# Side-chain replacements in a minibinder against an archaeal HIT domain protein

A phenylalanine on a helix, accompanied by isoleucines and bordered by lysine-rich loops, marked the binding site on the target, a HIT domain-containing protein from Archaea.

Target sequence: MPEDCIFCKFVSGKIKVDFIYESDNFFAFADANPKVKGHTLIIPKKHFVNSMDFPDSLASELFEAIKAVAKIRLKEGFEGFNLVQNNFEAAGQKVMHTHFHILPRKKGDGFRLNGL

Starting minibinder, 75 residues: MSRFAIIFEYLGVSERDRRRFYDFLERAVDAGVDVDDDRTIERLAREARRFVRDVSRPELVVIMGLMIQRIAADQ

Folding the sequences together gives this model.
């Protein structure tokens, strides 16, 4: 694991964070700088950079994690969610450890994804 | 302050600078900094560079958001 990767430190427990969901290969936790209420990150436990090196063999378990986190948020009263992944700096990726954003949404909440 | 010892080690904050960095973050909390305001957290990260040298700016932003929320929770 890269020594300077903050998400690897979260996975190893070297820097403690409260998890919302955990599976064999995935870990989900609240974004430290949330853009919407309930903003959650889902990360693989192993260090991959983004979609380009993320293994296809983890795809089913990833979607299990997405659905599990989304169900938790919908039970809390949210009415929908965005699933977002930014790949490379040009698309807004800042931390070079694969992470998927779950952005819980309600009608009229005022949040807009850029240009969609 | 002792609960941040592992974070200070990760960030490479010298022993001399740990109190100064904590005080910097505490002043931000006292001023009511909003961690979901990207312009504000990025500005604080640039200012924090004098205490923190070898971590990338994006990772510093993540850690500062975490520390600010934890300091605020103690108040």
């Amino acid at each position: 694991m890269p020594e300077d990767c903050i998400f690897c430190k979260f996975v190893s427990g070297k820097i403690k964070v409260d998890f919302i969901y955990e599976s064999d290969n995935f870990f989900a936790f609240a974004d430290a700088n949330p853009k919407v209420k309930g903003h959650t990150l889902i990360i693989p436990k192993k260090h991959f950079v983004n979609s380009m090196d993320f293994p296809d063999s983890l795809a089913s378990e990833l979607f299990e994690a997405i659905k599990a986190v989304a169900k938790i948020r919908l039970k809390e009263g949210f009415e929908g969610f965005n699933l977002v992944q930014n790949n490379f700096e040009a698309a807004g990726q800042k931390v070079m450890h694969t992470h998927f954003h779950i952005l819980p949404r309600k009608k009229g909440d005022g949040f807009r994804l850029n240009g969609l | 302050m002792s609960r941040f010892a592992i974070i200070f080690e990760y960030l490479g904050v010298s022993e001399r600078d740990r109190r100064r960095f904590y005080d910097f973050l505490e002043r931000a909390v006292d001023a009511g900094v909003d961690v979901d305001d990207d312009r504000t957290i990025e500005r604080l990260a640039r200012e924090a560079r004098r205490f923190v040298r070898d971590v990338s700016r994006p990772e510093l932003v993540v850690i500062m958001g975490l520390m600010i929320q934890r300091i605020a929770a103690d108040q």

Every structure and binding outcome described here was computed, and none was measured.

In the starting model, binder helix 4 lay against that phenylalanine, target Phe10, and reached target Ile6, Val17 and Ala32. Binder helix 1 met the target between Asp4 and Ile15, while helix 3 offered acidic side chains to target Lys35 and Lys94. Each variant was made from the best design so far and compared with it.

## I41M

Placed in the starting design, I41M shifted predicted binding very unfavorably. Binder Ile41, on helix 3, had only grazed target Asn33, yet with methionine no reliable complex was obtained. So slight a contact did not explain the loss, although the branched isoleucine may have supported the binder's own fold.

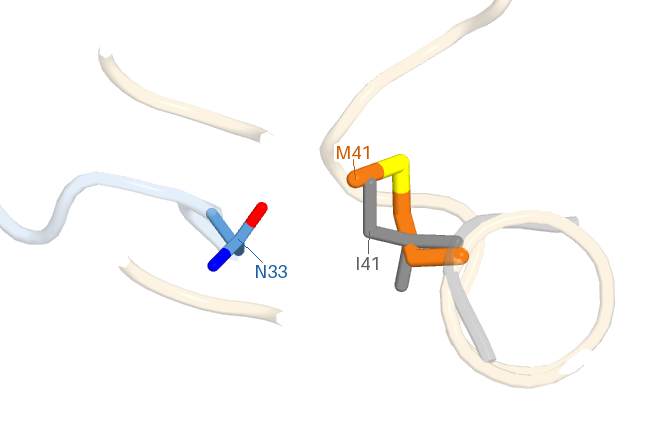
I41M overlaid on the earlier pose near target Asn33, with the old side chain gray, the new one orange and target residues blue. Only one of the repeated predictions is pictured each time, with dashes for its possible hydrogen bonds; a bond that most other predictions lack is treated as absent in the text.

## V62M

With V62M, the binder was predicted to hold the target far more loosely. Binder Val62, on helix 4, had nestled against target Ile6 and Phe10, and the variant could not be placed with confidence. Methionine is also hydrophobic, so its extra length was the likelier problem.

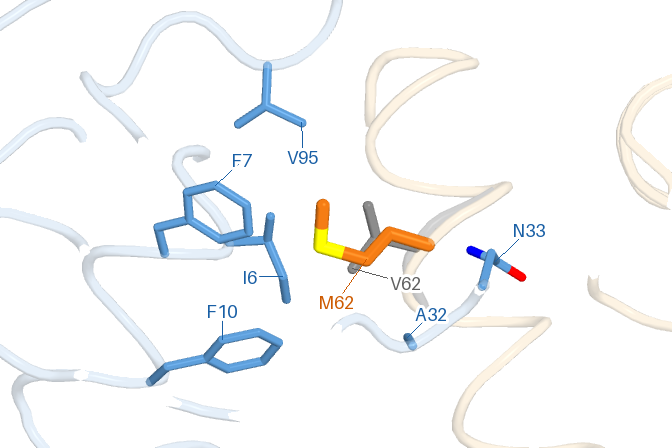
V62M overlaid on the earlier pose, among target Ile6, Phe7, Phe10 and Ala32.

## Y10F

With Y10F introduced, predicted affinity held about steady, and tyrosine was kept. On binder helix 1, phenylalanine preserved the ring's contacts with target Asp4, Ile6, Lys9 and Ile15 but gave up the hydrogen bond to the Asp4 backbone. Binder Ile6 also lost touch with target Lys14. The ring apparently mattered more than its hydroxyl.

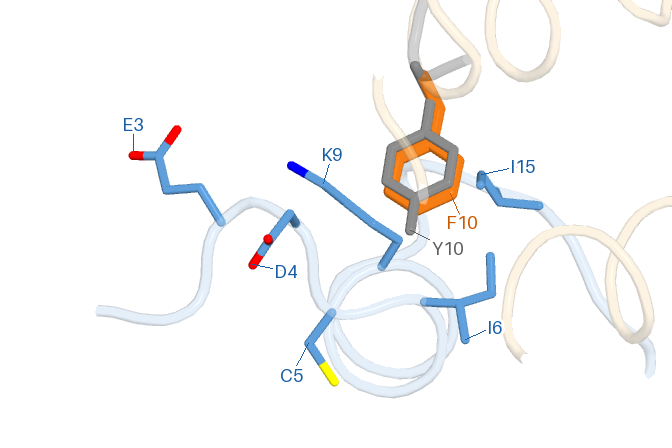
Y10F beside target Asp4, Ile6, Lys9 and Ile15.

## P58E

After P58E, modelled affinity was far lower. Binder Pro58, on helix 4, had rested against target Lys94. Glutamate might in principle pair with that lysine, but no dependable binding arrangement emerged, suggesting that proline's compact, rigid ring was worth more than a complementary charge.

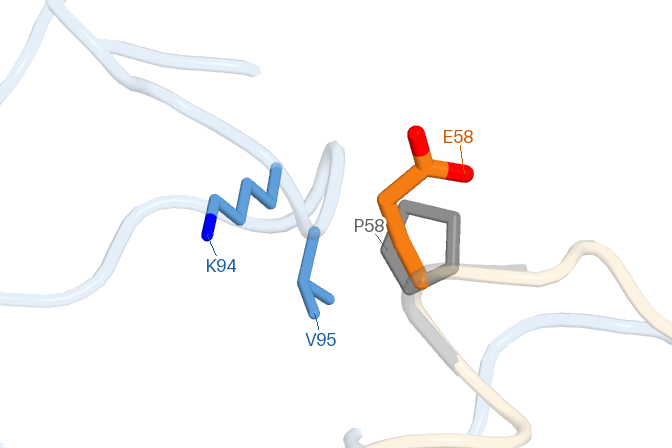
P58E overlaid on the earlier pose, near target Lys94 and Val95.

## I6S

The predicted effect of I6S was stronger binding, and this variant became the best design so far. On binder helix 1, isoleucine had leaned on target Lys14, whereas serine formed a hydrogen bond to that residue's backbone. A small polar group probably suited this target loop better than a hydrophobic one.

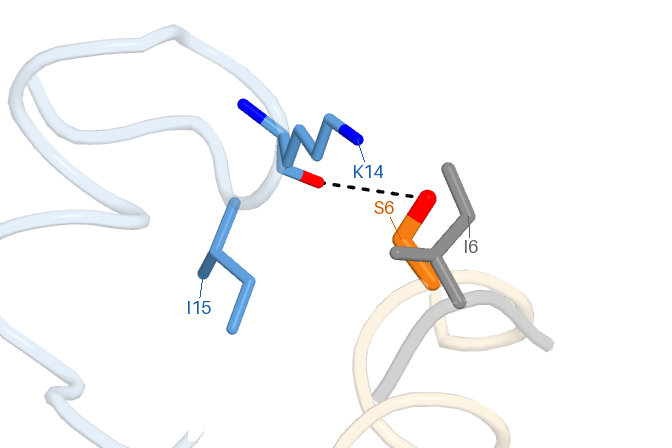
I6S beside target Lys14 and Ile15.

## V61G

Computed binding went sharply down with V61G. Binder Val61, on helix 4, had hydrogen-bonded to target Asn33 through its backbone. Glycine retains those atoms, yet the complex became uncertain, perhaps because its flexibility loosened the helix that presented them.

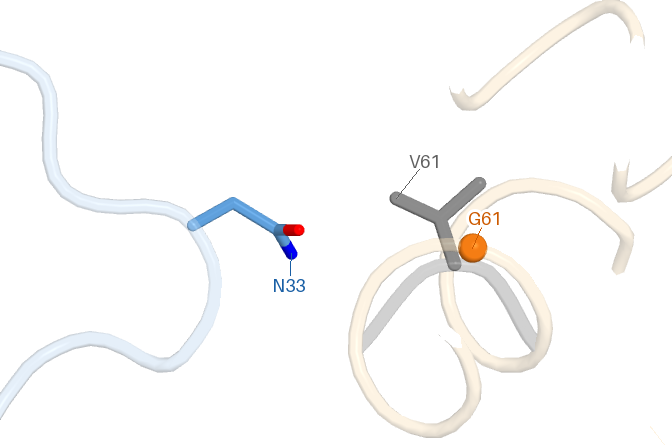
V61G overlaid on the earlier pose, near target Asn33.

## E59L

E59L, placed in the best design so far, shifted predicted binding far in the unfavorable direction. Binder Glu59, on helix 4, had lain against target Ile6. Leucine would seem a natural partner for isoleucine, but the variant found no well-defined position, a result the old contact did not explain.

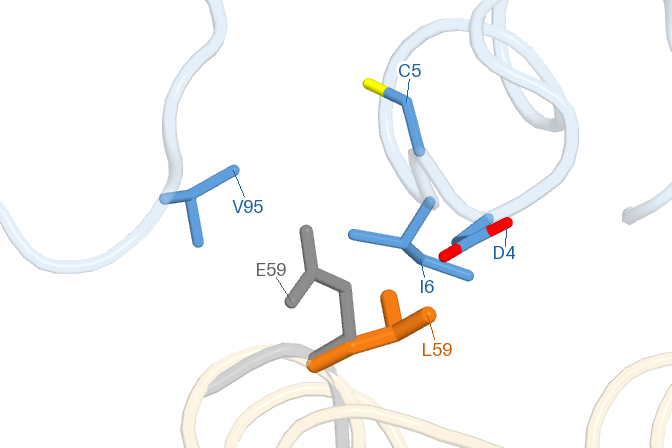
E59L overlaid on the earlier pose, near target Asp4, Cys5, Ile6 and Val95.

## E59Y

Once E59Y was made, the binder was expected to bind much more loosely. The packing of binder Glu59 against target Ile6 gave way to an unreliable model. As with leucine, removal of the carboxylate may have mattered more than any added nonpolar surface.

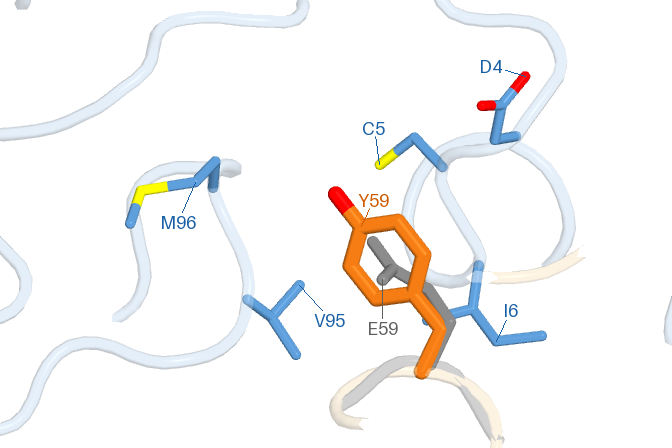
E59Y overlaid on the earlier pose, near target Ile6, Val95 and Met96.

## Y10R

With Y10R introduced, computed affinity fell steeply. Binder Tyr10 had covered target Ile6, Lys9 and Ile15 and bonded to the Asp4 backbone, while arginine yielded no trustworthy complex. Since phenylalanine had been tolerated, the likely cause was loss of the ring, possibly compounded by positive charge beside target Lys9.

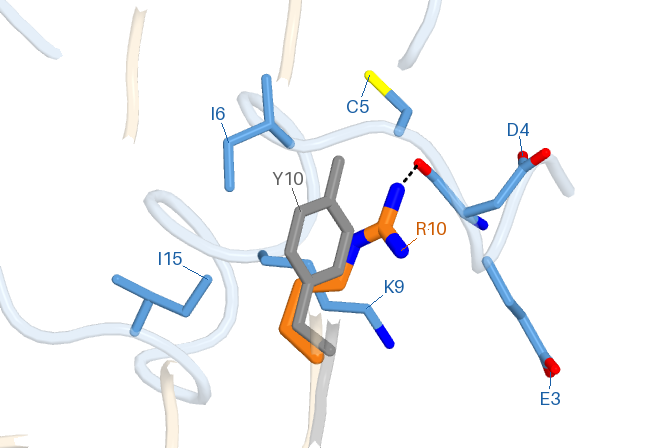
Y10R beside target Asp4, Ile6, Lys9 and Ile15.

## E59V

After E59V, predicted affinity was much lower. Where binder Glu59 had touched target Ile6, valine left the binder's placement unresolved. Small, medium and aromatic replacements had all fared poorly, which pointed to a need for glutamate's charge or polarity, although no salt bridge was seen there.

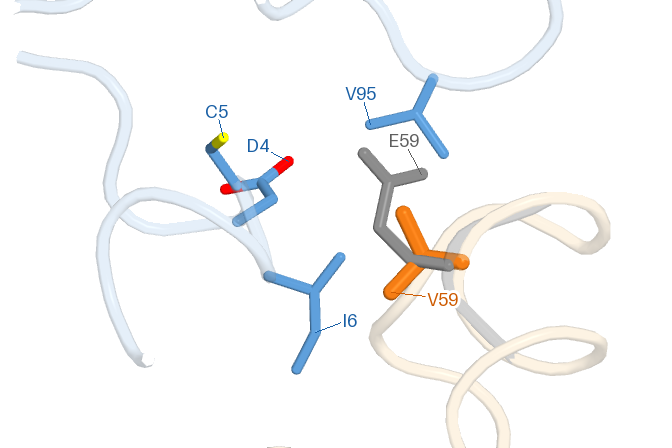
E59V overlaid on the earlier pose, near target Asp4, Cys5, Ile6 and Val95.

## I41M in the I6S background

The expected effect of I41M, now in the design carrying Ser6, was again far weaker binding. Binder Ile41 had still only brushed target Asn33, and methionine again gave no convincing complex. The replacement on helix 1 had evidently not made helix 3 more tolerant here.

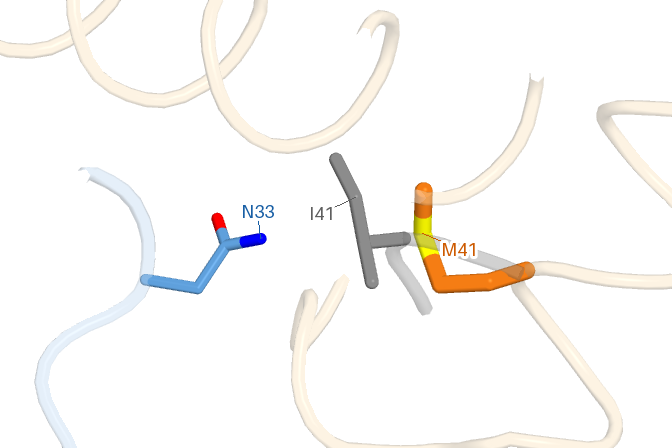
I41M beside target Asn33.

## Q69W

Modelled binding dropped a long way with Q69W. Binder Gln69, on helix 4, had hydrogen-bonded to the backbone of target Ala32, and the variant had no clear seat on the target. A bulky, rigid indole probably could not approach the loop as the slender amide had.

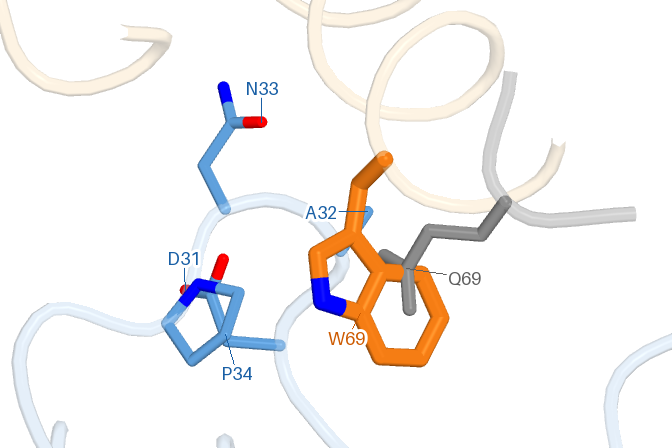
Q69W beside target Asp31, Ala32, Asn33 and Pro34.

## R70Q

R70Q shifted predicted binding strongly for the worse. Binder Arg70, on helix 4, had donated a hydrogen bond to the backbone of target Lys16, and with glutamine the interface could not be reliably modelled. Glutamine can donate such bonds too, so arginine's reach or charge may have been needed.

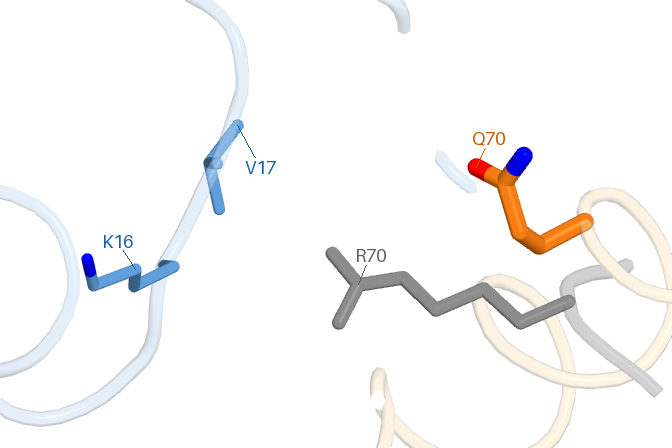
R70Q beside target Lys16 and Val17.

## D36G

Once D36G was made, the binder was predicted to bind far more tightly, and the replacement was carried forward with I6S. Binder Asp36, in a loop, had made only glancing contact with target Pro34 and Lys35. Glycine formed a backbone hydrogen bond to that lysine, and neighboring binder Val35 gained one to target Asn33. Glycine allows backbone angles that other residues resist, which plausibly let the two loops settle together.

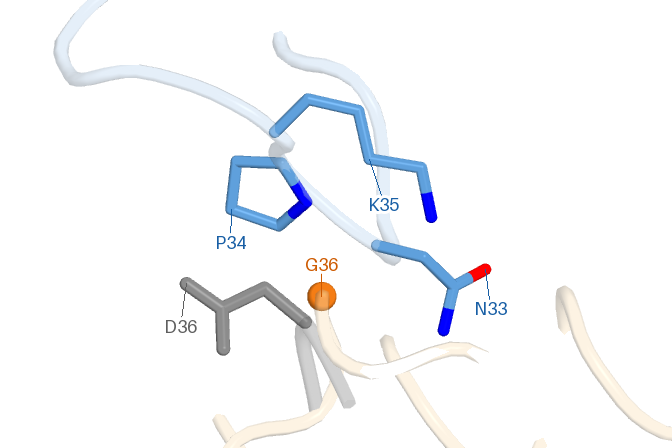
D36G beside target Asn33, Pro34 and Lys35.

## D38L

With D38L introduced, expected affinity fell. Binder Asp38, on helix 3, had formed a salt bridge with target Lys35, against which leucine could only rest. Binder Gly36 also lost its bond to that lysine, and binder Val62 its contact with target Ile6. The bond from binder Ser6 to target Lys14, absent from the D36G model, returned but apparently did not make up for these losses.

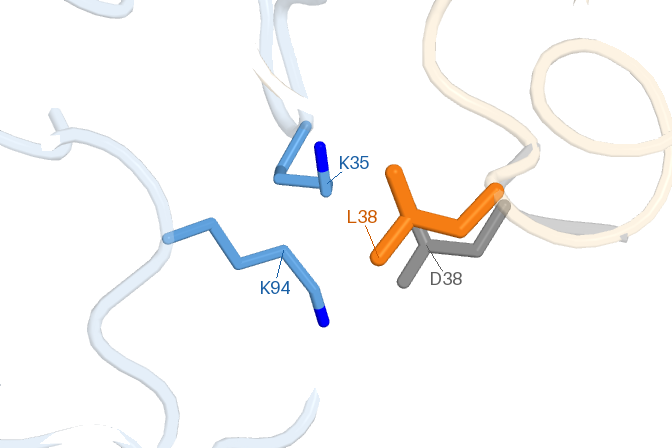
D38L beside target Lys35 and Lys94.

## I63V

After I63V, predicted affinity was higher, making this the best design so far. On binder helix 4, valine kept isoleucine's contact with target Ile6. Elsewhere, binder Ser6 regained its bond to the target Lys14 backbone, and binder Val35 came to rest against target Asn33. Trimming one carbon may have let the whole binder sit more closely.

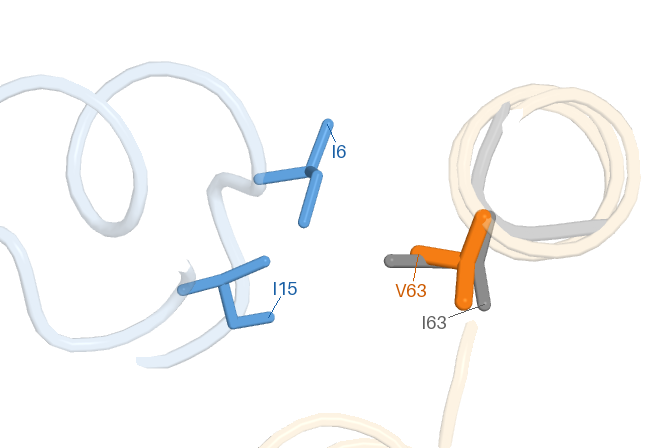
I63V beside target Ile6 and Ile15.

## P58L

The computed effect of P58L was much weaker binding. Binder Leu58 kept proline's contact with target Lys94 and added Val95. Binder Asp38 gained a salt bridge to target Lys94, and binder Gln69 reached target Pro34 and the Asp31 backbone. However, binder Ser6 lost its bond to target Lys14, and binder Tyr10 parted from target Asp4. New contacts thus did not guarantee improvement, and together with P58E the result suggested that proline helped position helix 4.

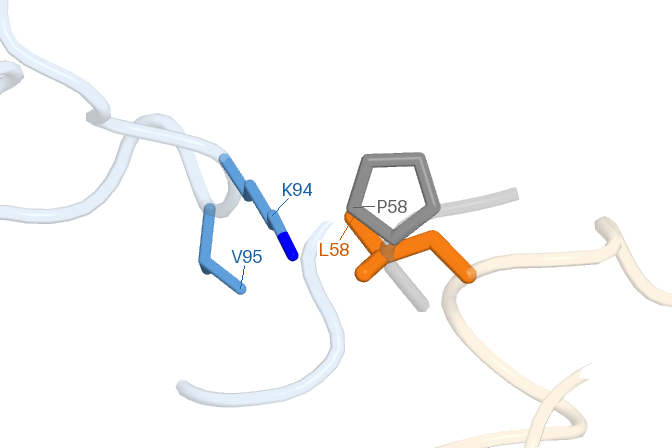
P58L beside target Lys94 and Val95.

## L66M

Predicted binding went far down with L66M. Binder Leu66, on helix 4, had fitted among target Phe10, Val17 and Ala32, whereas methionine left the binding mode in doubt. The two side chains are similar in size, so leucine's branched shape was probably what suited this patch.

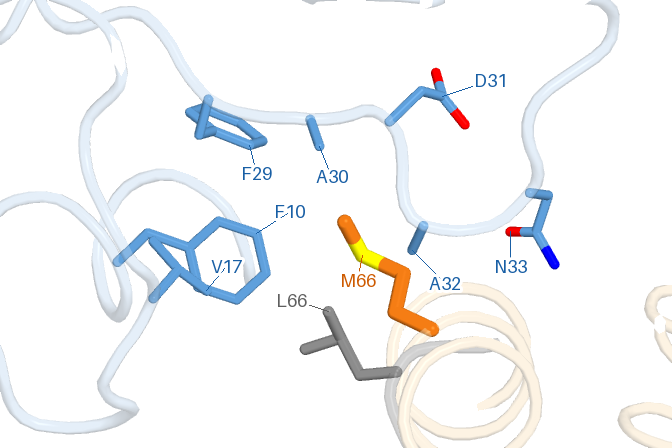
L66M overlaid on the earlier pose, among target Phe10, Val17, Phe29 and Ala32.

## The resulting design and what the target favored

The best design overall was I6S+D36G+I63V, with a confidently modelled interface and far better predicted binding than the start.

Final sequence: MSRFASIFEYLGVSERDRRRFYDFLERAVDAGVDVGDDRTIERLAREARRFVRDVSRPELVVVMGLMIQRIAADQ

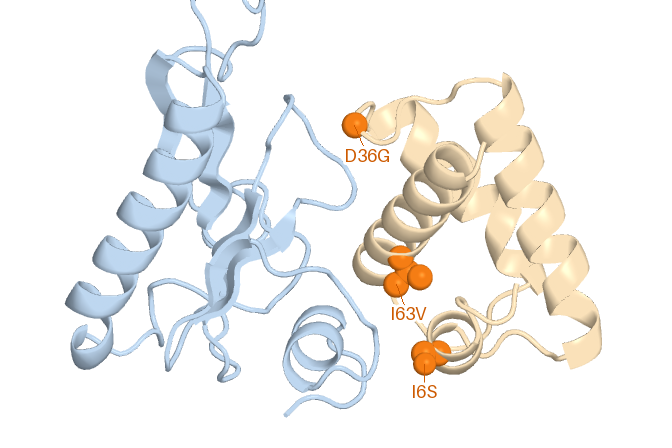
The whole final complex, with the target pale blue, the binder pale orange and the replacements I6S+D36G+I63V as orange spheres.

The predictions favored a closely fitted hydrophobic center on binder helix 4: Val62 and Val63 against target Ile6, and Leu66 against target Phe10, Val17 and Ala32. Helix 1 added Ile7 against target Ile15 and an aromatic ring at binder position 10, where tyrosine and phenylalanine served about equally.

Around that center, they favored hydrogen bonds to the target's loop backbones from binder Ser6, Gln69 and Arg70, along with glycine at binder position 36 and aspartate at 38 to engage target Lys35. They also favored keeping binder Ile41, Pro58, Glu59 and Val61, whose modest contacts understated their sensitivity.

The choices to avoid in the binder, by these predictions, were methionine at 41, 62 or 66, glycine at helical position 61, arginine at 10, bulk at 69, a shorter neutral side chain at 70, and hydrophobic replacements for the acids at 38 and 59.